A binder for this site-specific integrase from Alphaproteobacteria faces a mixed chemical problem. The site's helices and loops present greasy side chains to cover, backbone groups to hydrogen-bond, and charges of both signs that are costly to bury unpaired.

Target: MTEEKTTPLRERMIEDMRIRGIGDKAQKGHIRAIKDFAAFLGRSPDTATPEELRAYQLHMTNAGVTPSSFNARIIALRFFFGS

Starting nanobody: QVQLQESGGGLVQAGGSLRLSCAASGNTAAIQTMGWYRQAPGKERELVASISVVGTINYADSVKGRFTISRDNAKNTVYLQMNSLKPEDTAVYYCAAAVLGGSYYDYPGGGGYNYWGQGTQVTVSS

Predicted complex (target, then binder):
Amino acid sequence: MTEEKTTPLRERMIEDMRIRGIGDKAQKGHIRAIKDFAAFLGRSPDTATPEELRAYQLHMTNAGVTPSSFNARIIALRFFFGS
Amino acid sequence: QVQLQESGGGLVQAGGSLRLSCAASGNTAAIQTMGWYRQAPGKERELVASISVVGTINYADSVKGRFTISRDNAKNTVYLQMNSLKPEDTAVYYCAAAVLGGSYYDYPGGGGYNYWGQGTQVTVSS
Repeated sequence: MTEEKTTPLRERMIEDMRIRGIGDKAQKGHIRAIKDFAAFLGRSPDTATPEELRAYQLHMTNAGVTPSSFNARIIALRFFFGS
Repeated sequence: QVQLQESGGGLVQAGGSLRLSCAASGNTAAIQTMGWYRQAPGKERELVASISVVGTINYADSVKGRFTISRDNAKNTVYLQMNSLKPEDTAVYYCAAAVLGGSYYDYPGGGGYNYWGQGTQVTVSS
């Protein structure tokens, strides 16, 4: 496996997590959550509309995501958008 | 758990057309994006086209204007219409899906897709 090339947006998110003292495991979880949301959109996550964020929550529910996974993913999205 | 089945590959002369199909089964409600990747001998797997559940479509520059991706939601099937084929389009074409909650498996150029079909050969003769 070759090392994944990071995007400027991903690099900024990693930098922000380091500034806040978030550990490596939690960083990976946040990055995976954002990657999943980006896959839902098919676009950069910073282009999301409020309606698309709402639709994603429904999508997660319909996909059978557990309440704990749902909450973890919401935390990651709030971190990304609150930066 | 998602299973992907490709069909429609084959041998075609340059300038010809083929249509690839990819039927998804299993937990299809968790699919976020589906796409087509291709891999020629000795090269890395590369994205050809993708379509997200919200309808966003992306193409590799090398296929823009020649290939069209589409989706039939009722059949959970994605199609790739390949027109004006060139010998350099010769490759194994893989259907891929980014599925929420699936195992993460990153390939160079894979874009976070975690389920893959077995591939279908497309050969374009000159």

All structures here are computed, and every effect on binding comes from calculation rather than experiment. Residues are numbered sequentially along each chain, not by an antibody scheme. Mutations are always in the nanobody's binding loops, CDR1 to CDR3, and are made on the best design so far.

## Positions 27 and 52

Q: This mutant has serine in place of Asn27 (CDR1), which grazes target Ala63, and arginine in place of Ser52 (CDR2), which hydrogen-bonds to target Leu41's backbone. Does it gain or lose affinity?

A: It is predicted to lose heavily, with no reliable pose. Arginine may be too long for a spot so near the target's backbone.

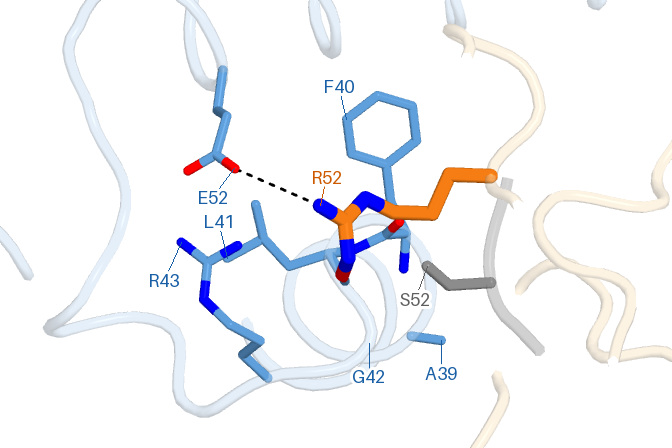
Arginine in place of Ser52 near target Phe40, Leu41 and Gly42, with old side chains gray, new ones orange and target residues blue. Only one of the repeated predictions is pictured each time, with dashes for its possible hydrogen bonds; the discussion ignores those that don't recur across predictions.

## Positions 54 and 58

Q: In CDR2, Val54 rests on target Phe40 and Leu41, and Asn58 hydrogen-bonds to target Gly42's backbone. Are glutamate in place of Val54 and lysine in place of Asn58 gain-of-affinity mutations?

A: No, predicted affinity falls sharply, and the docking becomes uncertain. A charge probably suits that greasy patch poorly.

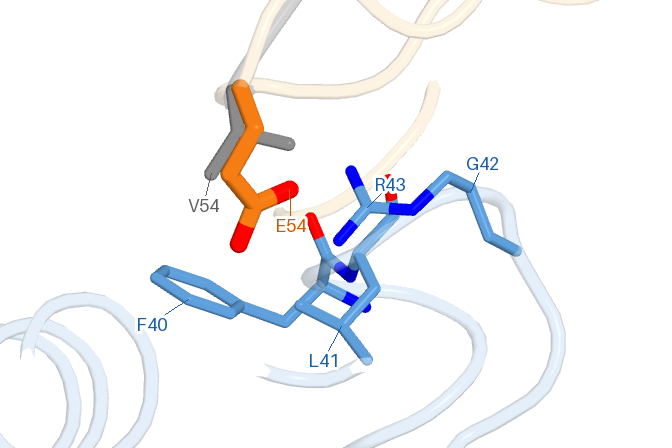
Glutamate in place of Val54, overlaid on the earlier pose beside target Phe40 and Leu41.

## Positions 30 and 101

Q: Ala30 (CDR1) lies against target Ala63, while Gly101 (CDR3) brushes target Asp36 and Arg73. Do leucine in place of Ala30 and proline in place of Gly101 help or hurt?

A: They hurt badly in the model, leaving no trustworthy complex. Leucine may crowd Ala63, or proline may distort CDR3.

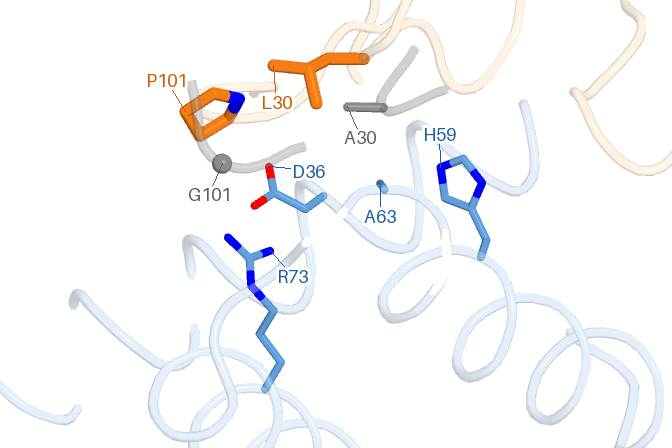
Leucine at 30 and proline at 101, with target Asp36, Ala63 and Arg73.

## Positions 29 and 32

Q: In CDR1, Ala29 skims target His59, Asn62 and Ala63. Gln32 hydrogen-bonds to target Asp36's backbone and contacts Asp36, Ala39, Phe40 and His59. Is complex formation favoured by isoleucine in place of Ala29 and threonine in place of Gln32?

A: Predicted formation is about unchanged, so neither is kept. The pose shifts: Ile29 meets Ala63, and Thr32 retains only Ala39 and Phe40. The nanobody's Ile31 backbone bonds to target His59, and its Leu100 reaches target Tyr56 and His59. Gains and losses may cancel.

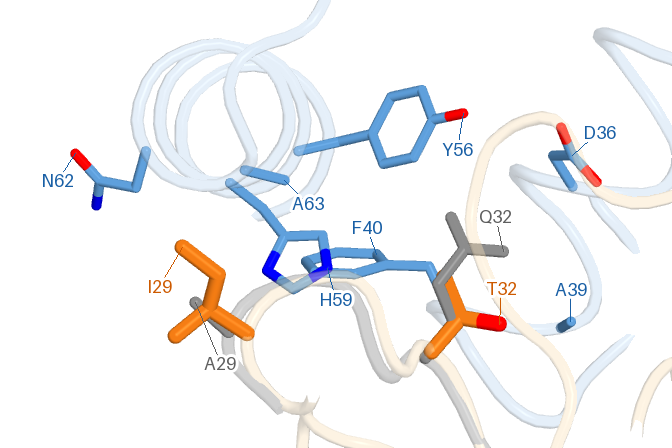
Isoleucine at 29 and threonine at 32, with target Ala39, Phe40 and Ala63.

## Positions 54 and 56

Q: Val54 covers target Phe40 and Leu41. Thr56 (CDR2) lies on target Gly42 and Arg43, hydrogen-bonding to Arg43 and Leu41's backbone. Is affinity gained or lost with glutamine in place of Val54 and aspartate in place of Thr56?

A: Much is lost, by prediction, and no clear pose emerges. Aspartate might pair with Arg43, but that probably cannot repay disturbing this snug contact.

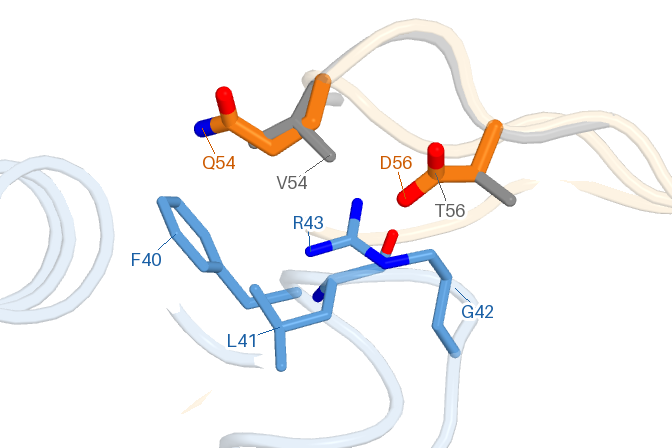
Glutamine at 54 and aspartate at 56, overlaid on the earlier pose near target Phe40, Leu41 and Arg43.

## Positions 30 and 98

Q: Ala30 meets target Ala63, and Ala98 (CDR3) just reaches target Ala39. Do histidine in place of Ala30 and proline in place of Ala98 raise affinity?

A: No, computed affinity drops steeply, without a dependable pose. Position 30 may lack room, or proline may strain CDR3's base.

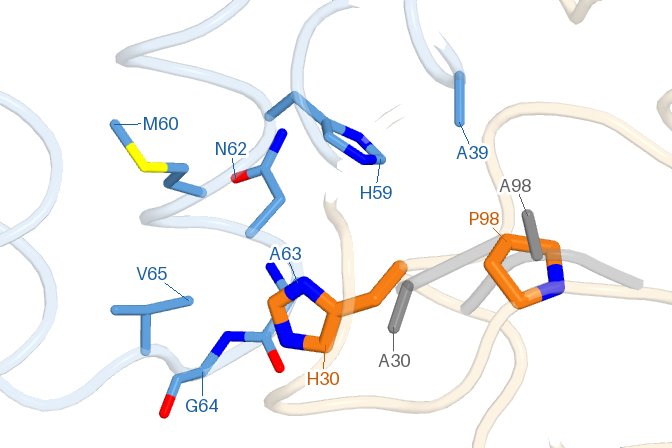
Histidine at 30 and proline at 98, overlaid on the earlier pose near target Ala39 and Ala63.

## Positions 33 and 100

Q: Thr33 (CDR1) hydrogen-bonds to target Ala39's backbone, and Leu100 (CDR3) nestles against target Asp36, Met60 and Val65. Do serine in place of Thr33 and alanine in place of Leu100 help or hurt?

A: They are predicted to hurt greatly, and placement becomes unreliable. Serine retains a hydroxyl, so losing leucine's hydrophobic bulk seems the likelier cause.

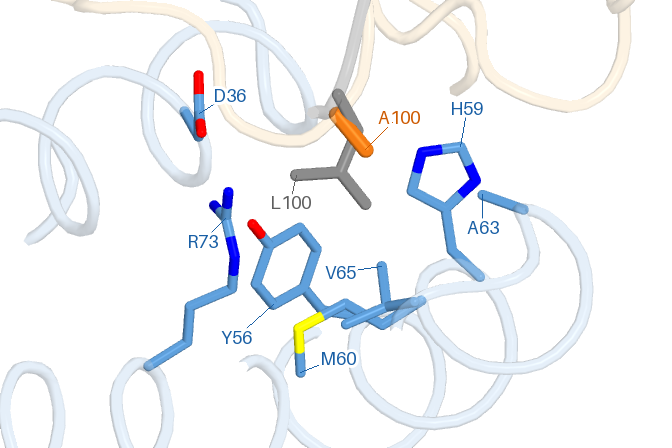
Alanine in place of Leu100, overlaid on the earlier pose near target Asp36, Met60 and Val65.

## Positions 56 and 104

Q: Thr56 bonds to target Leu41 and Arg43, while Tyr104 (CDR3) leans on target Arg32 and hydrogen-bonds to Asp36. Do leucine in place of Thr56 and lysine in place of Tyr104 favour the complex?

A: The modelled complex is strongly disfavoured and poorly defined. Leucine lacks threonine's hydroxyl, and Arg32 may repel lysine.

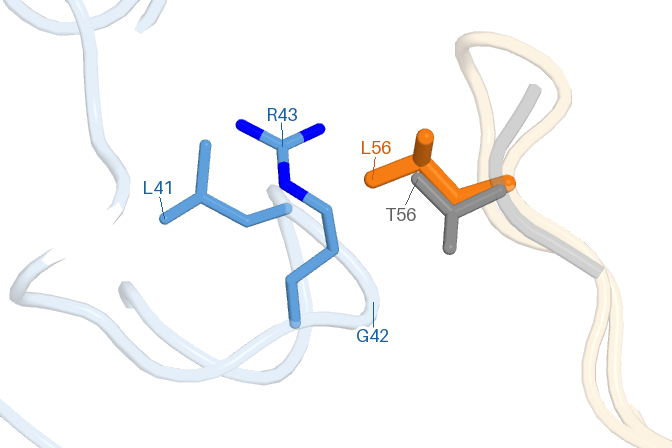
Leucine in place of Thr56, overlaid on the earlier pose near target Leu41, Gly42 and Arg43.

## Positions 98 and 101

Q: Ala98 lightly touches target Ala39, as Gly101 does target Asp36 and Arg73. Does affinity rise or fall with glycine in place of Ala98 and leucine in place of Gly101?

A: Predicted affinity falls a long way, and no convincing pose remains. Such faint contacts do not explain this; CDR3's shape may change.

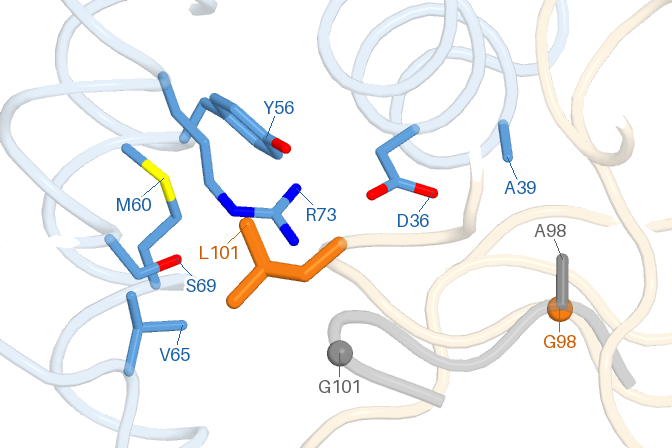
Glycine at 98 and leucine at 101, overlaid on the earlier pose near target Asp36, Ala39 and Arg73.

## Positions 30 and 104

Q: Ala30 contacts target Ala63, and Tyr104 contacts target Arg32 and Asp36. Do proline in place of Ala30 and isoleucine in place of Tyr104 improve affinity?

A: No, expected affinity is far lower, with the docking unresolved. All three replacements for Ala30 accompany losses, hinting that alanine fits best, though none is tested alone.

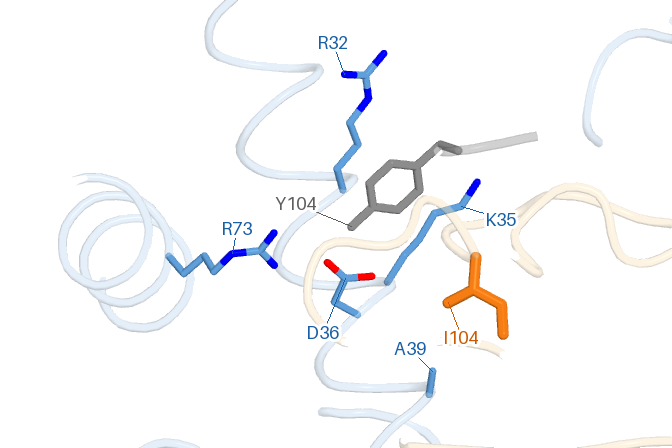
Isoleucine in place of Tyr104, overlaid on the earlier pose near target Arg32 and Asp36.

## Positions 27 and 106

Q: Asn27 grazes target Ala63. Asp106 (CDR3) forms a salt bridge with target Lys35 but sits near the like-charged Glu4. Do glycine in place of Asn27 and tryptophan in place of Asp106 help or hurt?

A: They hurt severely in the prediction, which finds no credible pose. Relieving the repulsion may not compensate for losing the salt bridge and adding a bulky ring.

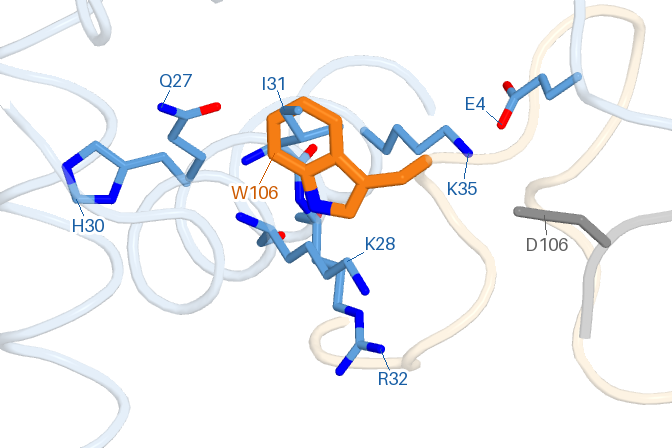
Tryptophan in place of Asp106, overlaid on the earlier pose near target Glu4 and Lys35.

## Positions 53 and 104

Q: Val53 (CDR2) presses on target Phe40, and Tyr104 engages target Arg32 and Asp36. Is the complex favoured or disfavoured by alanine in place of Val53 and aspartate in place of Tyr104?

A: Favoured, the model says, making this the best design so far. Ala53 still meets Phe40, while Asp104 has no lasting target contact. The contacts do not explain the gain, but tyrosine is evidently dispensable.

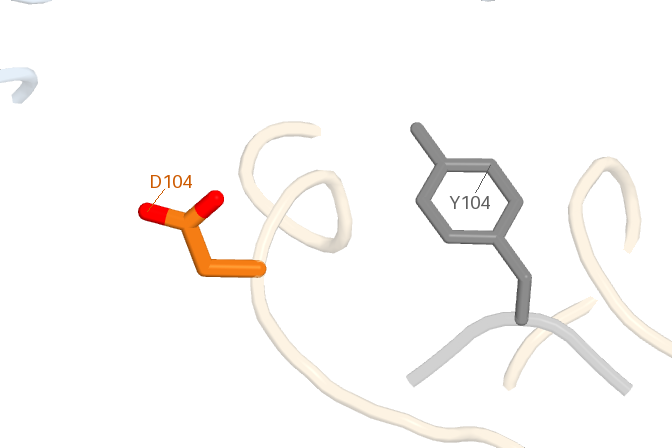
Aspartate in place of Tyr104, with the old binder overlaid on the new pose and no target residue near enough to draw.

## Positions 52 and 103

Q: Ser52 bonds to target Leu41's backbone, and Ser103 (CDR3) brushes target Arg32. Is affinity gained or lost with aspartate in place of Ser52 and valine in place of Ser103?

A: A large loss is predicted, with no settled pose. Like arginine earlier, aspartate may fit poorly where a small, neutral hydroxyl meets backbone.

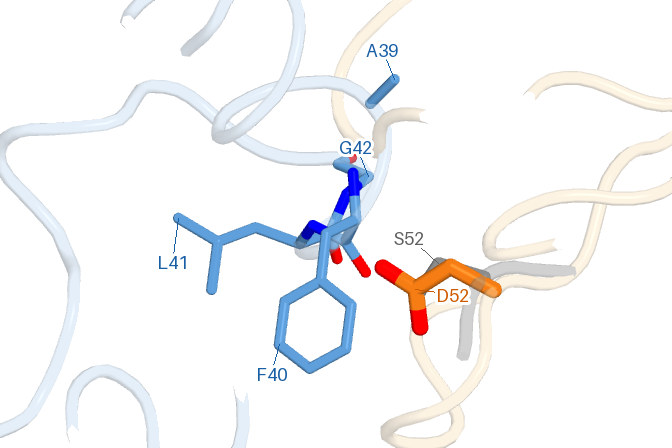
Aspartate in place of Ser52, overlaid on the earlier pose near target Phe40 and Leu41.

## Positions 32 and 102

Q: Gln32 bonds to target Asp36's backbone and contacts Ala39, Phe40 and His59, while Gly102 (CDR3) has no consistent partner. Are leucine in place of Gln32 and lysine in place of Gly102 gain-of-affinity mutations?

A: Yes, together they improve predicted affinity, and both are kept. Leu32 lies against target Asp36, Ala39 and Phe40, and Lys102 skims target Arg32 and Asp36. Elsewhere, Ile31's backbone bonds to target His59, Thr33 packs against target Ala39, and Ser52 bonds to target Phe40's backbone. Hydrophobic cover may matter more here than glutamine's hydrogen bond.

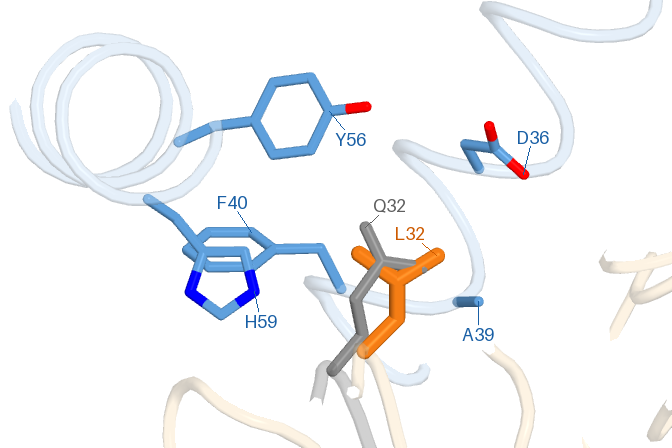
Leucine in place of Gln32, with target Asp36, Ala39 and Phe40.

## Positions 31 and 105

Q: Ile31 (CDR1) bonds through its backbone to target His59, and Tyr105 (CDR3) rests on target Ala38 and Ala39. Do threonine in place of Ile31 and phenylalanine in place of Tyr105 help or hurt?

A: They hurt greatly in the model, which cannot place the nanobody reliably. The contacts offer little explanation, since backbone and ring both survive.

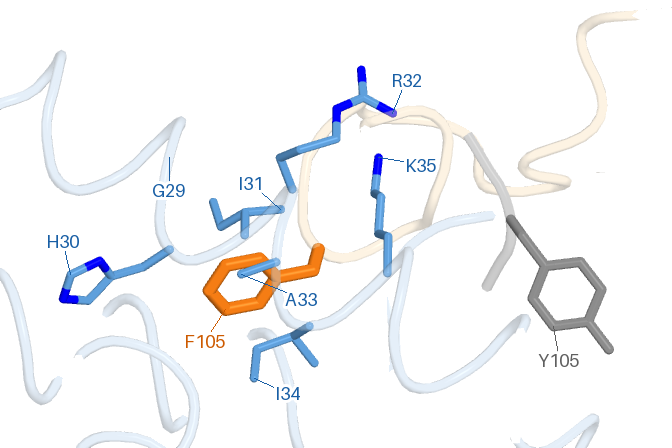
Phenylalanine in place of Tyr105, overlaid on the earlier pose near target Ile31, Arg32 and Lys35.

## Positions 101 and 102

Q: Gly101's backbone now hydrogen-bonds to target Asp36, and Lys102 skims target Arg32 and Asp36. Do glutamine in place of Gly101 and arginine in place of Lys102 favour or disfavour the complex?

A: They are predicted to favour it, and both are kept. The pose shifts, with Gln101 grazing target Val65 and Arg73. Arg102 lies on target Gly64, hydrogen-bonds to its backbone, and pairs backbone to backbone with Thr66. Asn27 gains a bond to target Ala63's backbone, and Asp104 one to target Ser69. Ser103 loses its bonds to target Arg32 and Asp36, and Leu100 leaves target Arg73. Anchoring CDR3 on the Gly64 loop probably outweighs these losses.

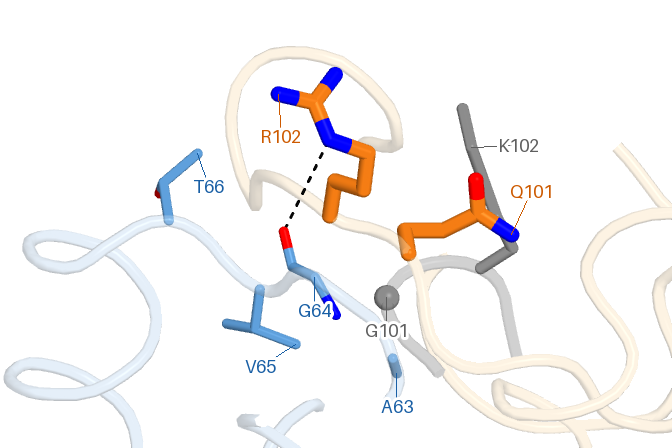
Glutamine at 101 and arginine at 102, with the old binder overlaid on the new pose near target Gly64, Val65 and Thr66.

## What this target wants

That mutant is the best overall, carrying Leu32, Ala53, Gln101, Arg102 and Asp104. Its predicted binding is far better than the starting design's, though its modelled interface is only moderately certain.

Final nanobody: QVQLQESGGGLVQAGGSLRLSCAASGNTAAILTMGWYRQAPGKERELVASISAVGTINYADSVKGRFTISRDNAKNTVYLQMNSLKPEDTAVYYCAAAVLQRSDYDYPGGGGYNYWGQGTQVTVSS

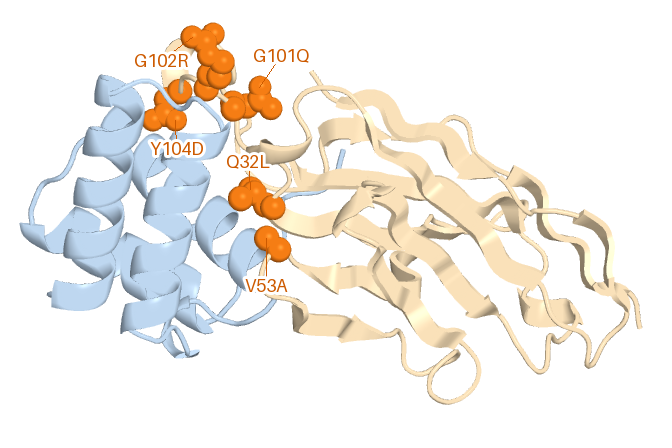
The final complex, with the target pale blue, the nanobody pale orange and side chains that differ from the start as orange spheres.

The predictions favour nonpolar side chains at nanobody positions 32, 53 and 54 around target Phe40, leucine at 100 against target Met60 and Val65, and a small alanine at 30 against target Ala63. They favour compact, neutral hydrogen-bonders, Ser52, Thr56 and Asn58, along the target's stretch from Phe40 to Arg43. In CDR3 they favour arginine at 102 reaching the target's Gly64 loop, and aspartate at 104, which in the final pose bonds to target Ser69 and forms a salt bridge with Arg73.

They argue against charge at 52, polar residues at 54, replacing Thr56 or Ala30, and shrinking Leu100. Because every mutant carries two mutations, each of these preferences remains an inference.